The starting design was an acidic, 74-residue minibinder modelled against a GLPGLI family protein from Cytophagales.

Target sequence: MKHLFYFLFCVLISHIAFTQNFGTRIEAKYSIKEISPDKKQSLIVGKVFYDLNKETLIHNQTFPREQFLVFKDTAAYIVLNDSVMRTSSSAMTVGFSIYHLLLKNEMDDFGLSKMGFRLMDVEEVGNQVVSKWKHPASEEGYVAITQSEGLLEGIIFYKKKGEPLVKQYFKEHQKVGRYMFPMKIYEIIHTPLGDNKKITTHSDIKIDDFEDEAAIYSVFDDVILPVIRSGQIH

Starting binder sequence: DDDDDDDDDEFDVITLILQRALNLTGGFPTLDSFLALAEGYFDDPEDFLKFRRYIRSNYGDLFDDEEEEEEEEE

Backbone model:
């Protein structure tokens, strides 16, 4: 009788684990510190919300001002004091965000294969794997991805061999359900005027598929879309 | 079609790369930050100017809507 009970309990646990959270939503507190080439600093603080099924990314910013940034499809919107302004059109996609790539399980190639990049080389250096990715339409530009123990550690966008444009480093990975989320992201953008540095820090990360429709996700349909349909924005 | 759109294809890839780099956390790219990064991509300033014109023609509603007369007769 005990053995049958243990067998049934193991089957039940296995069933529960199999149905355990494939996350469709991410929410987290975040801060972004940016240091411009002239050493001026800025800080943004808020909460980020991403819904995979709606393909909607929302920043609820509380500092330096209270506003919503809503990224949907290829457009971005600012909602400030009930006013709506469109800030981008075809140059922006939620598919570029780390939140989308994480939930789609596209962190290994950083979504590059879906963007038409081809894997050109893979090298193992100690405990690291370095892959080189190149788009056929790019003459000399390429992307290098570094992974260690299956975790994304870094991405370098190269103008050409030996000439980096952007470096992105992913640190302090935290396990959240079946996901490993980089809680701290360092970015260095090399410009003719010097380096622009950006440090993104996350806390209180939650990845879930069970929550009711949160009011924050209704902002596009309830606030933005009516303004678009009225012709007040393009 | 056999149009000379090869530059446009490369410019679209460069735009993808730069947007990818600037929008990792869904940040709010400014025209200045985008153009500063794009300028660093090109060795030849004339190629950057071609790219900037391409961006204005194909992404103008996003970045800059200034009307500037390029061809004033001498």
């Amino acid at each position: 009788m005990k053995h049958l009970f243990y067998f049934l309990f193991c089957v039940l646990i296995s069933h529960i684990a199999f149905t355990q959270n494939f996350g469709t939503r991410i929410e987290a507190k975040y801060s972004i510190k940016e240091i411009s080439p002239d050493k001026k600093q800025s800080l943004i603080v808020g909460k980020v919300f991403y819904d995979l099924n709606k393909e909607t990314l929302i920043h609820n910013q509380t500092f330096p001002r209270e506003q919503f940034l809503v990224f949907k499809d290829t457009a971005a919107y600012i909602v400030l004091n009930d006013s709506v302004m469109r800030t981008s059109s075809s140059a922006m996609t939620v598919g570029f965000s780390i939140y989308h790539l994480l939930l789609k399980n596209e962190m290994d190639d950083f979504g590059l294969s879906k963007m038409g990049f081809r894997l050109m080389d893979v090298e193992e250096v100690g405990n690291q794997v370095v892959s080189k990715w190149k788009h056929p339409a790019s003459e000399e530009g390429y992307v290098a991805i570094t992974q260690s123990e299956g975790l994304l550690e870094g991405i370098i966008f190269y103008k050409k061999k030996g000439e980096p444009l952007v470096k992105q480093y992913f640190k302090e990975h935290q396990k959240v359900g079946r996901y490993m989320f980089p809680m701290k992201i360092y970015e260095i953008i090399h410009t003719p005027l010097g380096d622009n540095k950006k440090i993104t820090t996350h806390s209180d990360i939650k990845i879930d598929d069970f929550e009711d429709e949160a009011a924050i996700y209704s902002v596009f349909d309830d606030v933005i879309l009516p303004v678009i349909r009225s012709g007040q924005i393009h | 079609d056999d149009d000379d759109d090869d530059d446009d294809d490369e410019f679209d890839v460069i735009t993808l790369i730069l947007q990818r780099a600037l929008n990792l956390t869904g940040g709010f790219p400014t025209l200045d930050s985008f153009l500063a990064l794009a300028e660093g991509y090109f060795d030849d300033p004339e190629d950057f100017l071609k790219f900037r014109r391409y961006i204005r023609s194909n992404y103008g509603d996003l970045f800059d809507d200034e009307e500037e007369e390029e061809e004033e007769e001498e």

The binder's first helix laid Leu16, Ile17 and Arg20 against a largely nonpolar patch formed by target Phe96, Met115, Phe117 and Phe157. In the following loop, Leu24 formed a backbone hydrogen bond with target Ile98, and Phe28 rested on target Leu69 and Ile78. The second helix covered target Leu165, and binder Asp43 formed salt bridges with target Lys159 and Lys160.

All structures and binding effects described here were computed, not measured. Each variant was built from, and compared with, the best design so far, called the template.

## Variant 1

Swapping Leu24 to Ile left predicted affinity essentially unchanged. The isomer kept the backbone bond and the packing against target Phe110 and Phe170, adding Ile185. Either aliphatic shape appeared to fit, and the starting design remained the template.

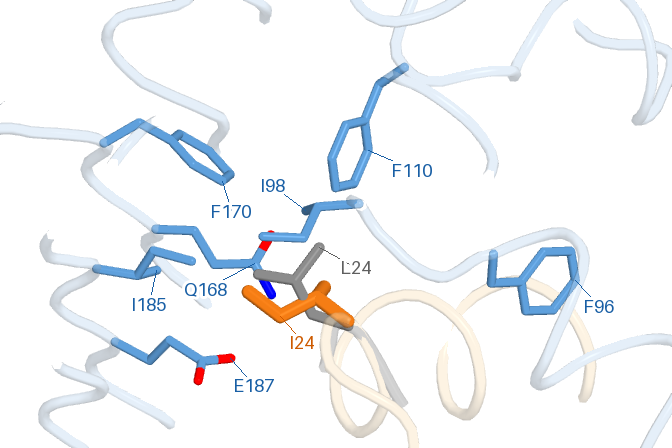
Leu24 to Ile (old side chain gray, new orange), with target Ile98, Phe110 and Phe170 in blue. These views use one predicted model apiece and draw its polar contacts as dashes; the description keeps to bonds found in a majority of the models.

## Variant 2

With Arg20 to Met and Asn23 to Ser, the binder was predicted to bind better. Met20 gave up arginine's hydrogen bonds to the target backbone, stayed on target Phe96 and Phe157, and reached Leu112. Ser23 touched target Phe96 instead of Met92. An uncharged chain plausibly suited these greasy surroundings, although neither swap was tested alone. This became the template.

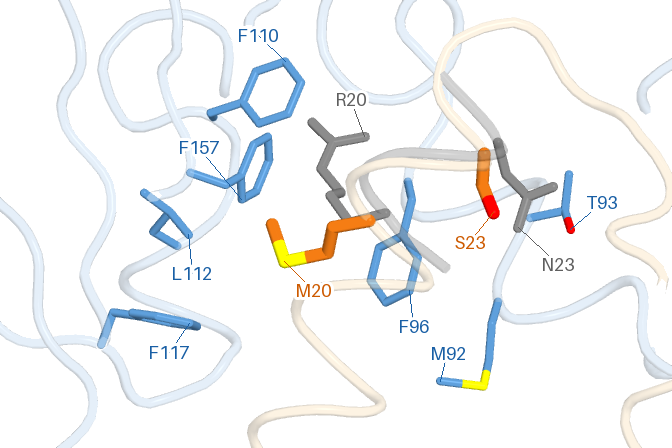
Arg20 to Met and Asn23 to Ser, with target Phe96, Leu112 and Phe157.

## Variant 3

Ile17 to Asp, Leu24 to Val, Gly26 to Gln and Tyr41 to Thr together decreased predicted affinity sharply. No reliable binding mode emerged. Placing a carboxylate where Ile17 had met target Phe117 and Phe157 was one likely cost.

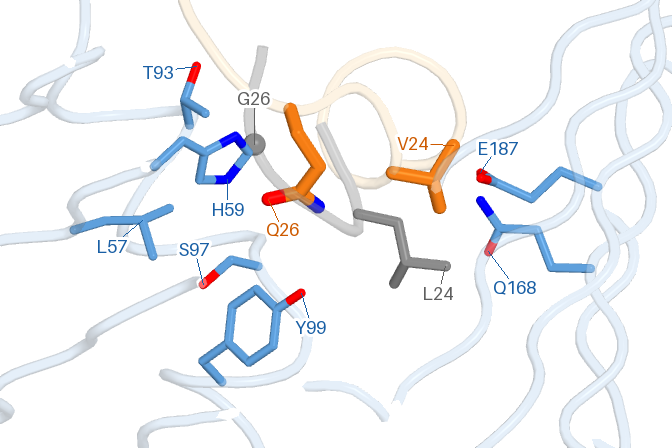
Leu24 to Val and Gly26 to Gln, overlaid on the earlier pose, with target His59 and Gln168.

## Variant 4

Asp9 to Lys with Thr25 to Asp was predicted to bind far worse, and its placement was uncertain. Asp9 had only grazed the target, whereas Thr25 had hydrogen-bonded to target His59 and Lys198 and packed against Thr200. That made position 25 the likelier cause.

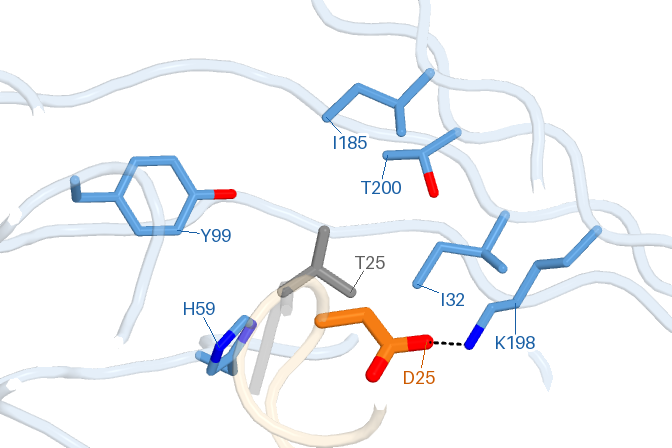
Thr25 to Asp, with target His59, Lys198 and Thr200.

## Variant 5

Predicted affinity decreased with Phe28 to Leu and Leu37 to Gly. Leu28 still reached target Leu69 and Phe71 but lost Ala76, Ile78 and Thr87. Gly37 largely vacated target Leu165, Val166 and Ile189. Both swaps removed nonpolar surface, and glycine may also have weakened the helix.

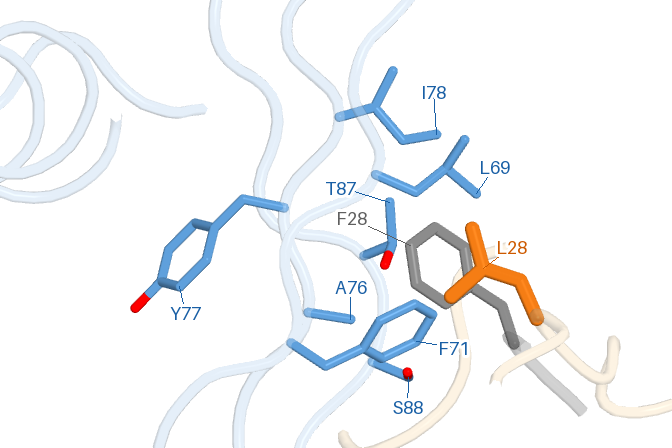
Phe28 to Leu, with target Leu69, Phe71 and Ile78.

## Variant 6

The single swap Ile17 to Met increased predicted affinity. Methionine kept target Phe117 and Phe157 and extended to Gly141 and Tyr142, suggesting that a longer, unbranched chain filled this site more completely. Binder Leu62 also gained a backbone bond to target Ser89. Met17 entered the template.

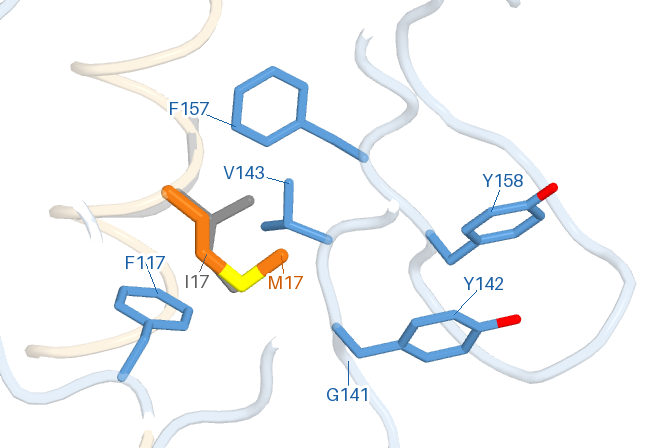
Ile17 to Met, with target Phe117, Gly141, Tyr142 and Phe157.

## Variant 7

A variant combining Ser23 to Ala, Leu24 to Phe, Phe28 to Leu and Pro29 to Glu was predicted to bind much worse. Phe24 kept its backbone bond but lost target Phe110, Gln168 and Phe170, as though the ring could not fit. Ala23 and Leu28 also shed packing. A new salt bridge from Glu29 to target Lys198 did not compensate.

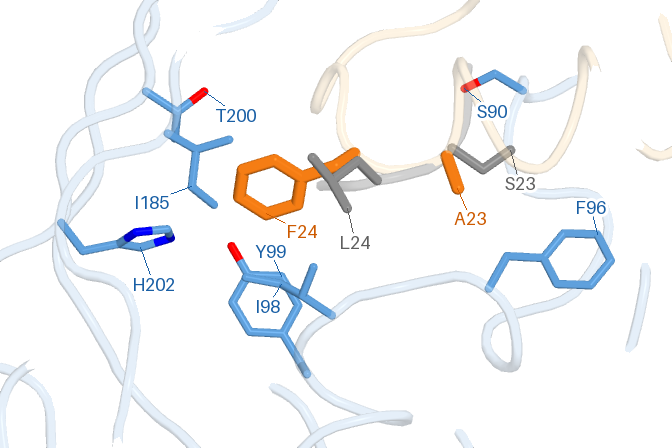
Leu24 to Phe and Ser23 to Ala, with target Phe96, Ile98 and Ile185.

## Variant 8

Asp9 to Lys, Met20 to Tyr, Asp64 to Ser and Asp65 to Glu lowered predicted affinity. Tyr20 retained methionine's partners and added target Met115, but its bulk may have disturbed the fit, since binder Ser23 lost target Thr93. Ser64 also forfeited aspartate's hydrogen bond to target Ser88. Positions 9 and 65 stayed peripheral.

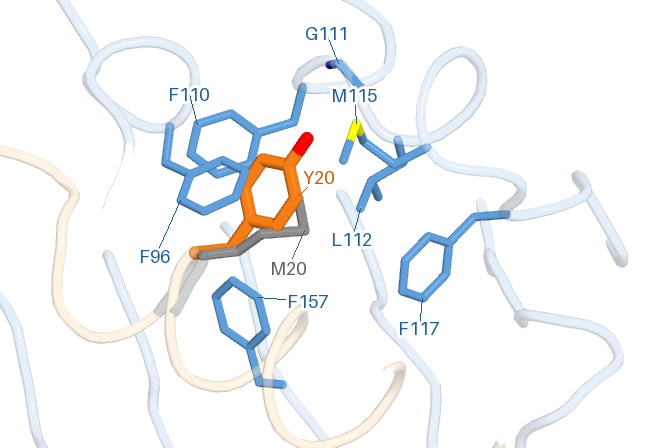
Met20 to Tyr, with target Phe96, Met115 and Phe157.

## Variant 9

Met17 to Glu, Ala21 to Trp, Tyr41 to Ser and Asp64 to His caused a large decrease in predicted affinity. No dependable pose was found. Charge at nonpolar position 17 was again suspect, as was a large indole where Ala21 had sat against target Phe157 and Val166.

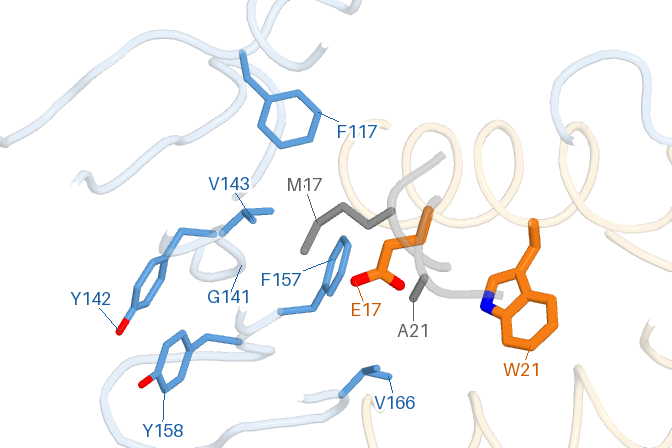
Met17 to Glu and Ala21 to Trp, overlaid on the earlier pose, with target Phe117, Phe157 and Val166.

## Variant 10

Carrying Val13 to His and Ser23 to His, the binder was predicted to bind far worse. Both rings found new contacts, including a hydrogen bond from His23 to target Thr93. However, His13 now touched target Phe117, while binder Met17 lost Phe117, Gly141 and Tyr142. The added bulk may have displaced the methionine.

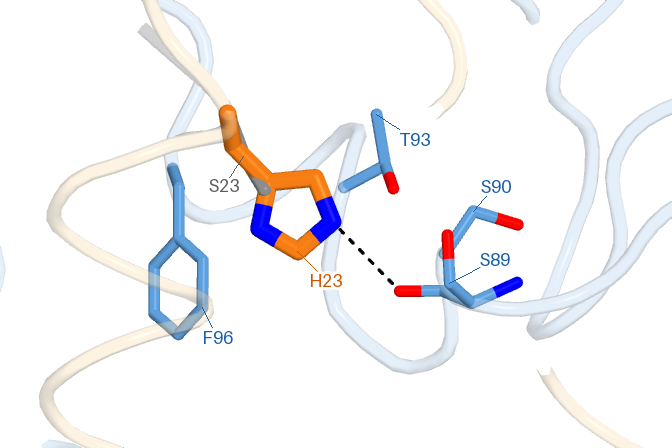
Ser23 to His, with target Thr93 and Phe96.

## Variant 11

Predicted affinity fell steeply with Met17 to Gly and Asp61 to Met, and the complex could not be modelled reliably. Asp61 had merely brushed target Ser89, so emptying the aromatic site around position 17 was the more probable cause.

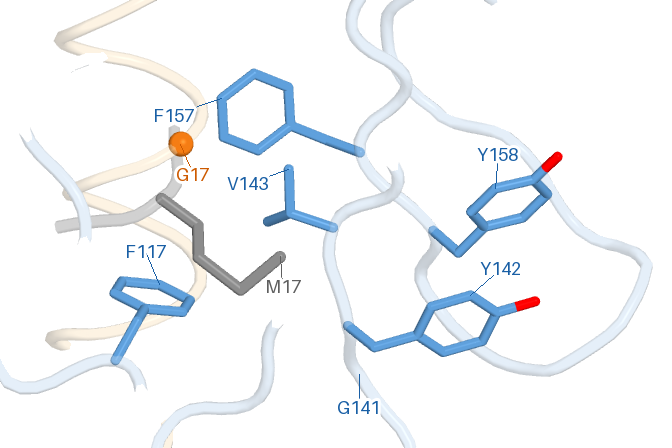
Met17 to Gly, with target Phe117, Tyr142 and Phe157.

## Variant 12

Leu24 to Ile, Gly27 to Gln, Ala36 to Leu and Asp61 to Lys gave a design predicted to bind better. Gln27 hydrogen-bonded to target His59 and packed against Ile32, while Leu36 reached target Thr191, Pro192 and Leu193. Ile24 had earlier been neutral alone and Lys61 stayed marginal, so the newly covered surface probably explained the gain. All four swaps were carried forward.

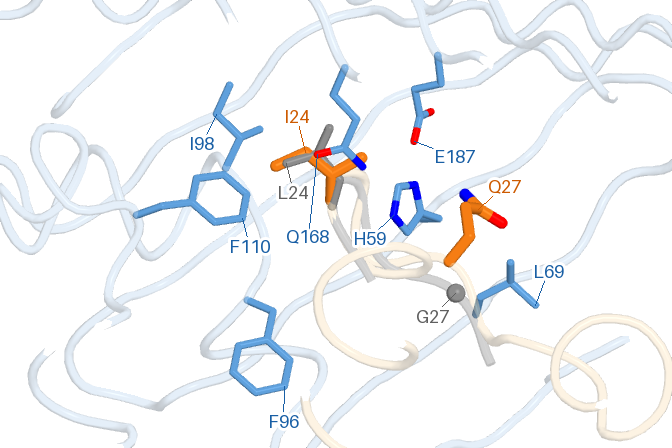
Leu24 to Ile and Gly27 to Gln, with target His59, Ile98 and Phe110.

## Variant 13

Ser23 to Thr, Gly40 to Leu, Tyr41 to Asn and Glu66 to Ala greatly decreased predicted affinity. The binder shifted. Leu40 lost glycine's backbone bond to target Lys159, Asn41 lost tyrosine's packing on that lysine, and Met17 slipped off target Gly141 and Tyr142. A side chain at position 40 may have prevented close approach.

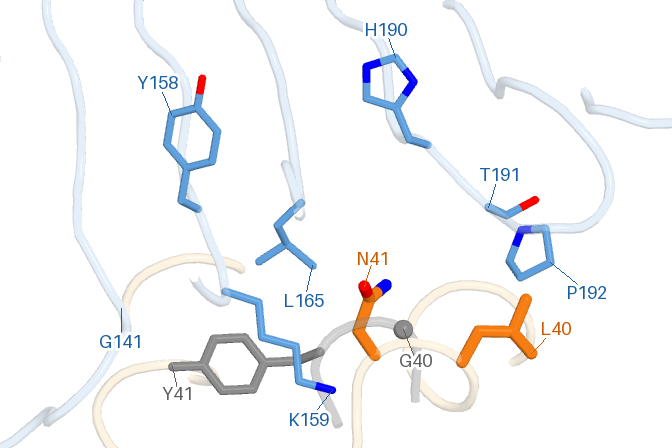
Tyr41 to Asn and Gly40 to Leu, with target Lys159, Leu165 and Pro192.

## Variant 14

Asp6 to Lys and Thr30 to Ser made no appreciable difference to predicted binding. Neither position held a steady contact before or after, which probably explained why even a charge reversal was tolerated. The template stayed.

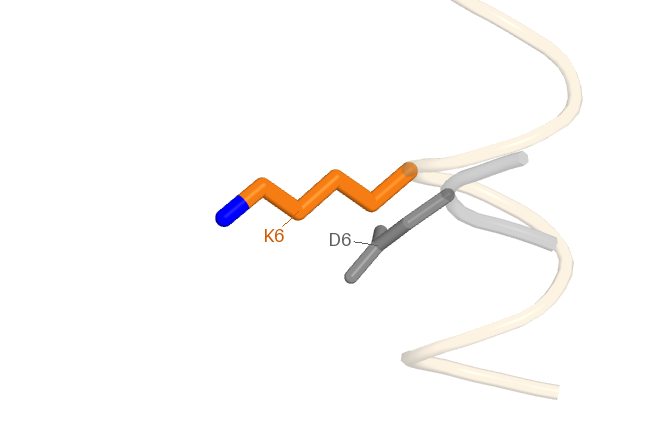
Asp6 to Lys, with no target residue near enough to draw.

## Variant 15

The pairing of Leu16 to Glu and Tyr41 to Phe was predicted to bind worse. Phe41 preserved the packing on target Lys159 and Leu165, whereas Glu16 kept target Met115 but lost Phe96 and Phe117. A charge beside those rings seemed the likelier penalty.

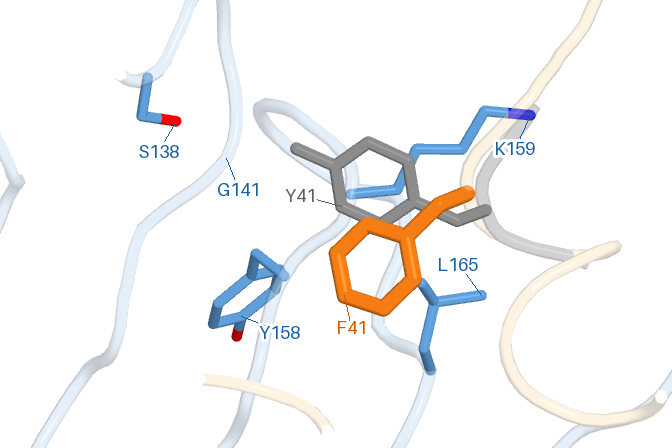
Tyr41 to Phe, with target Lys159 and Leu165.

## Variant 16

After Gln19 to Phe and Leu62 to Tyr, predicted affinity was about the same. Phe19 touched target Phe96, as glutamine had. Tyr62 traded target Ser89 and Ser90, including the backbone bond, for Met92. Neither ring was retained.

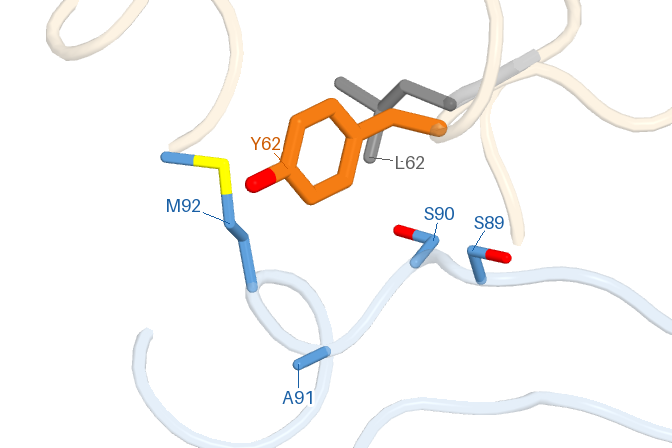
Leu62 to Tyr, with target Ser89, Ser90 and Met92.

## Variant 17

Predicted affinity decreased with Gln19 to Phe, Ala21 to Val, Glu39 to Asp and Leu62 to Met. The first three kept their partners, and Met62 moved its backbone bond from target Ser89 to Ser88. Binder Met17 lost target Gly141 and Tyr142, perhaps because the branched Val21 lifted the helix, but the contacts did not single out a cause.

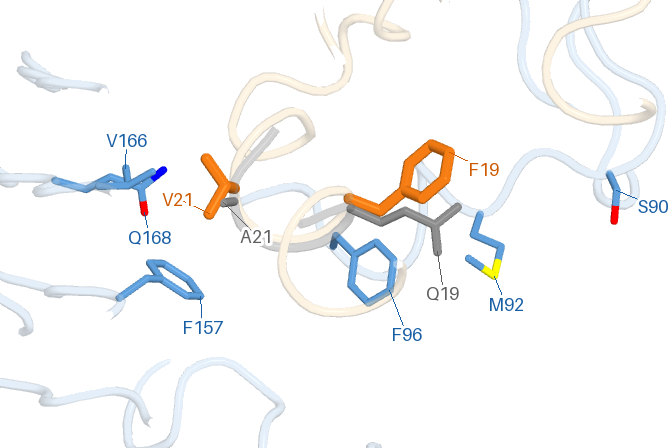
Ala21 to Val and Gln19 to Phe, with target Phe96, Phe157 and Val166.

## Variant 18

Pro29 to Phe was predicted to bind about as well as the template. The ring gained target Ala91 and Met92, while binder Leu62 lost its packing on target Ser89. The added contact brought no clear benefit, and proline was kept.

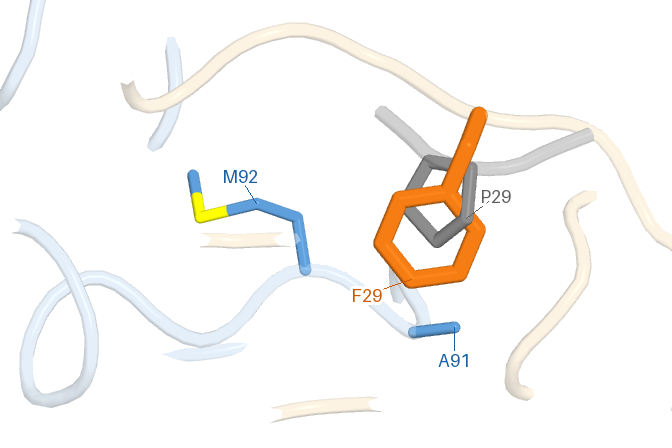
Pro29 to Phe, with target Ala91 and Met92.

## What the target wanted

Variant 12 was the best design overall, predicted to bind far better than the start, with a confidently modelled interface. It carried Met17, Met20, Ser23, Ile24, Gln27, Leu36 and Lys61.

Final binder sequence: DDDDDDDDDEFDVITLMLQMALSITGQFPTLDSFLLLAEGYFDDPEDFLKFRRYIRSNYGKLFDDEEEEEEEEE

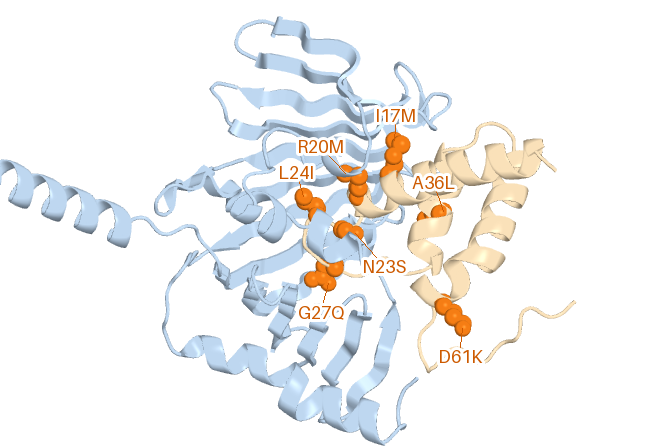
The final complex, target pale blue and binder pale orange, with side chains changed from the start as orange spheres.

The predictions favored flexible nonpolar side chains at binder positions 16, 17 and 20, against target Phe96, Phe117 and Phe157. Only Met17 was shown to help on its own, so the other preferences were less certain. In the loop, they favored Leu or Ile at 24, Thr25 and Gln27 beside target His59, and Phe28 on target Leu69 and Phe71. In the second helix, they favored Leu36 against target Pro192, with Leu37 and an aromatic residue at 41 over target Leu165.

Small residues appeared to suit binder positions 13, 21, 23 and 40, where the best design had Val, Ala, Ser and Gly. The predictions argued against enlarging these, placing acids at 16, 17 or 25, putting rings at 20 or 24, or trimming the side chains at 17, 28 and 37. Extra contacts were no assurance of better predicted binding, particularly when they came with a loss of packing at Met17.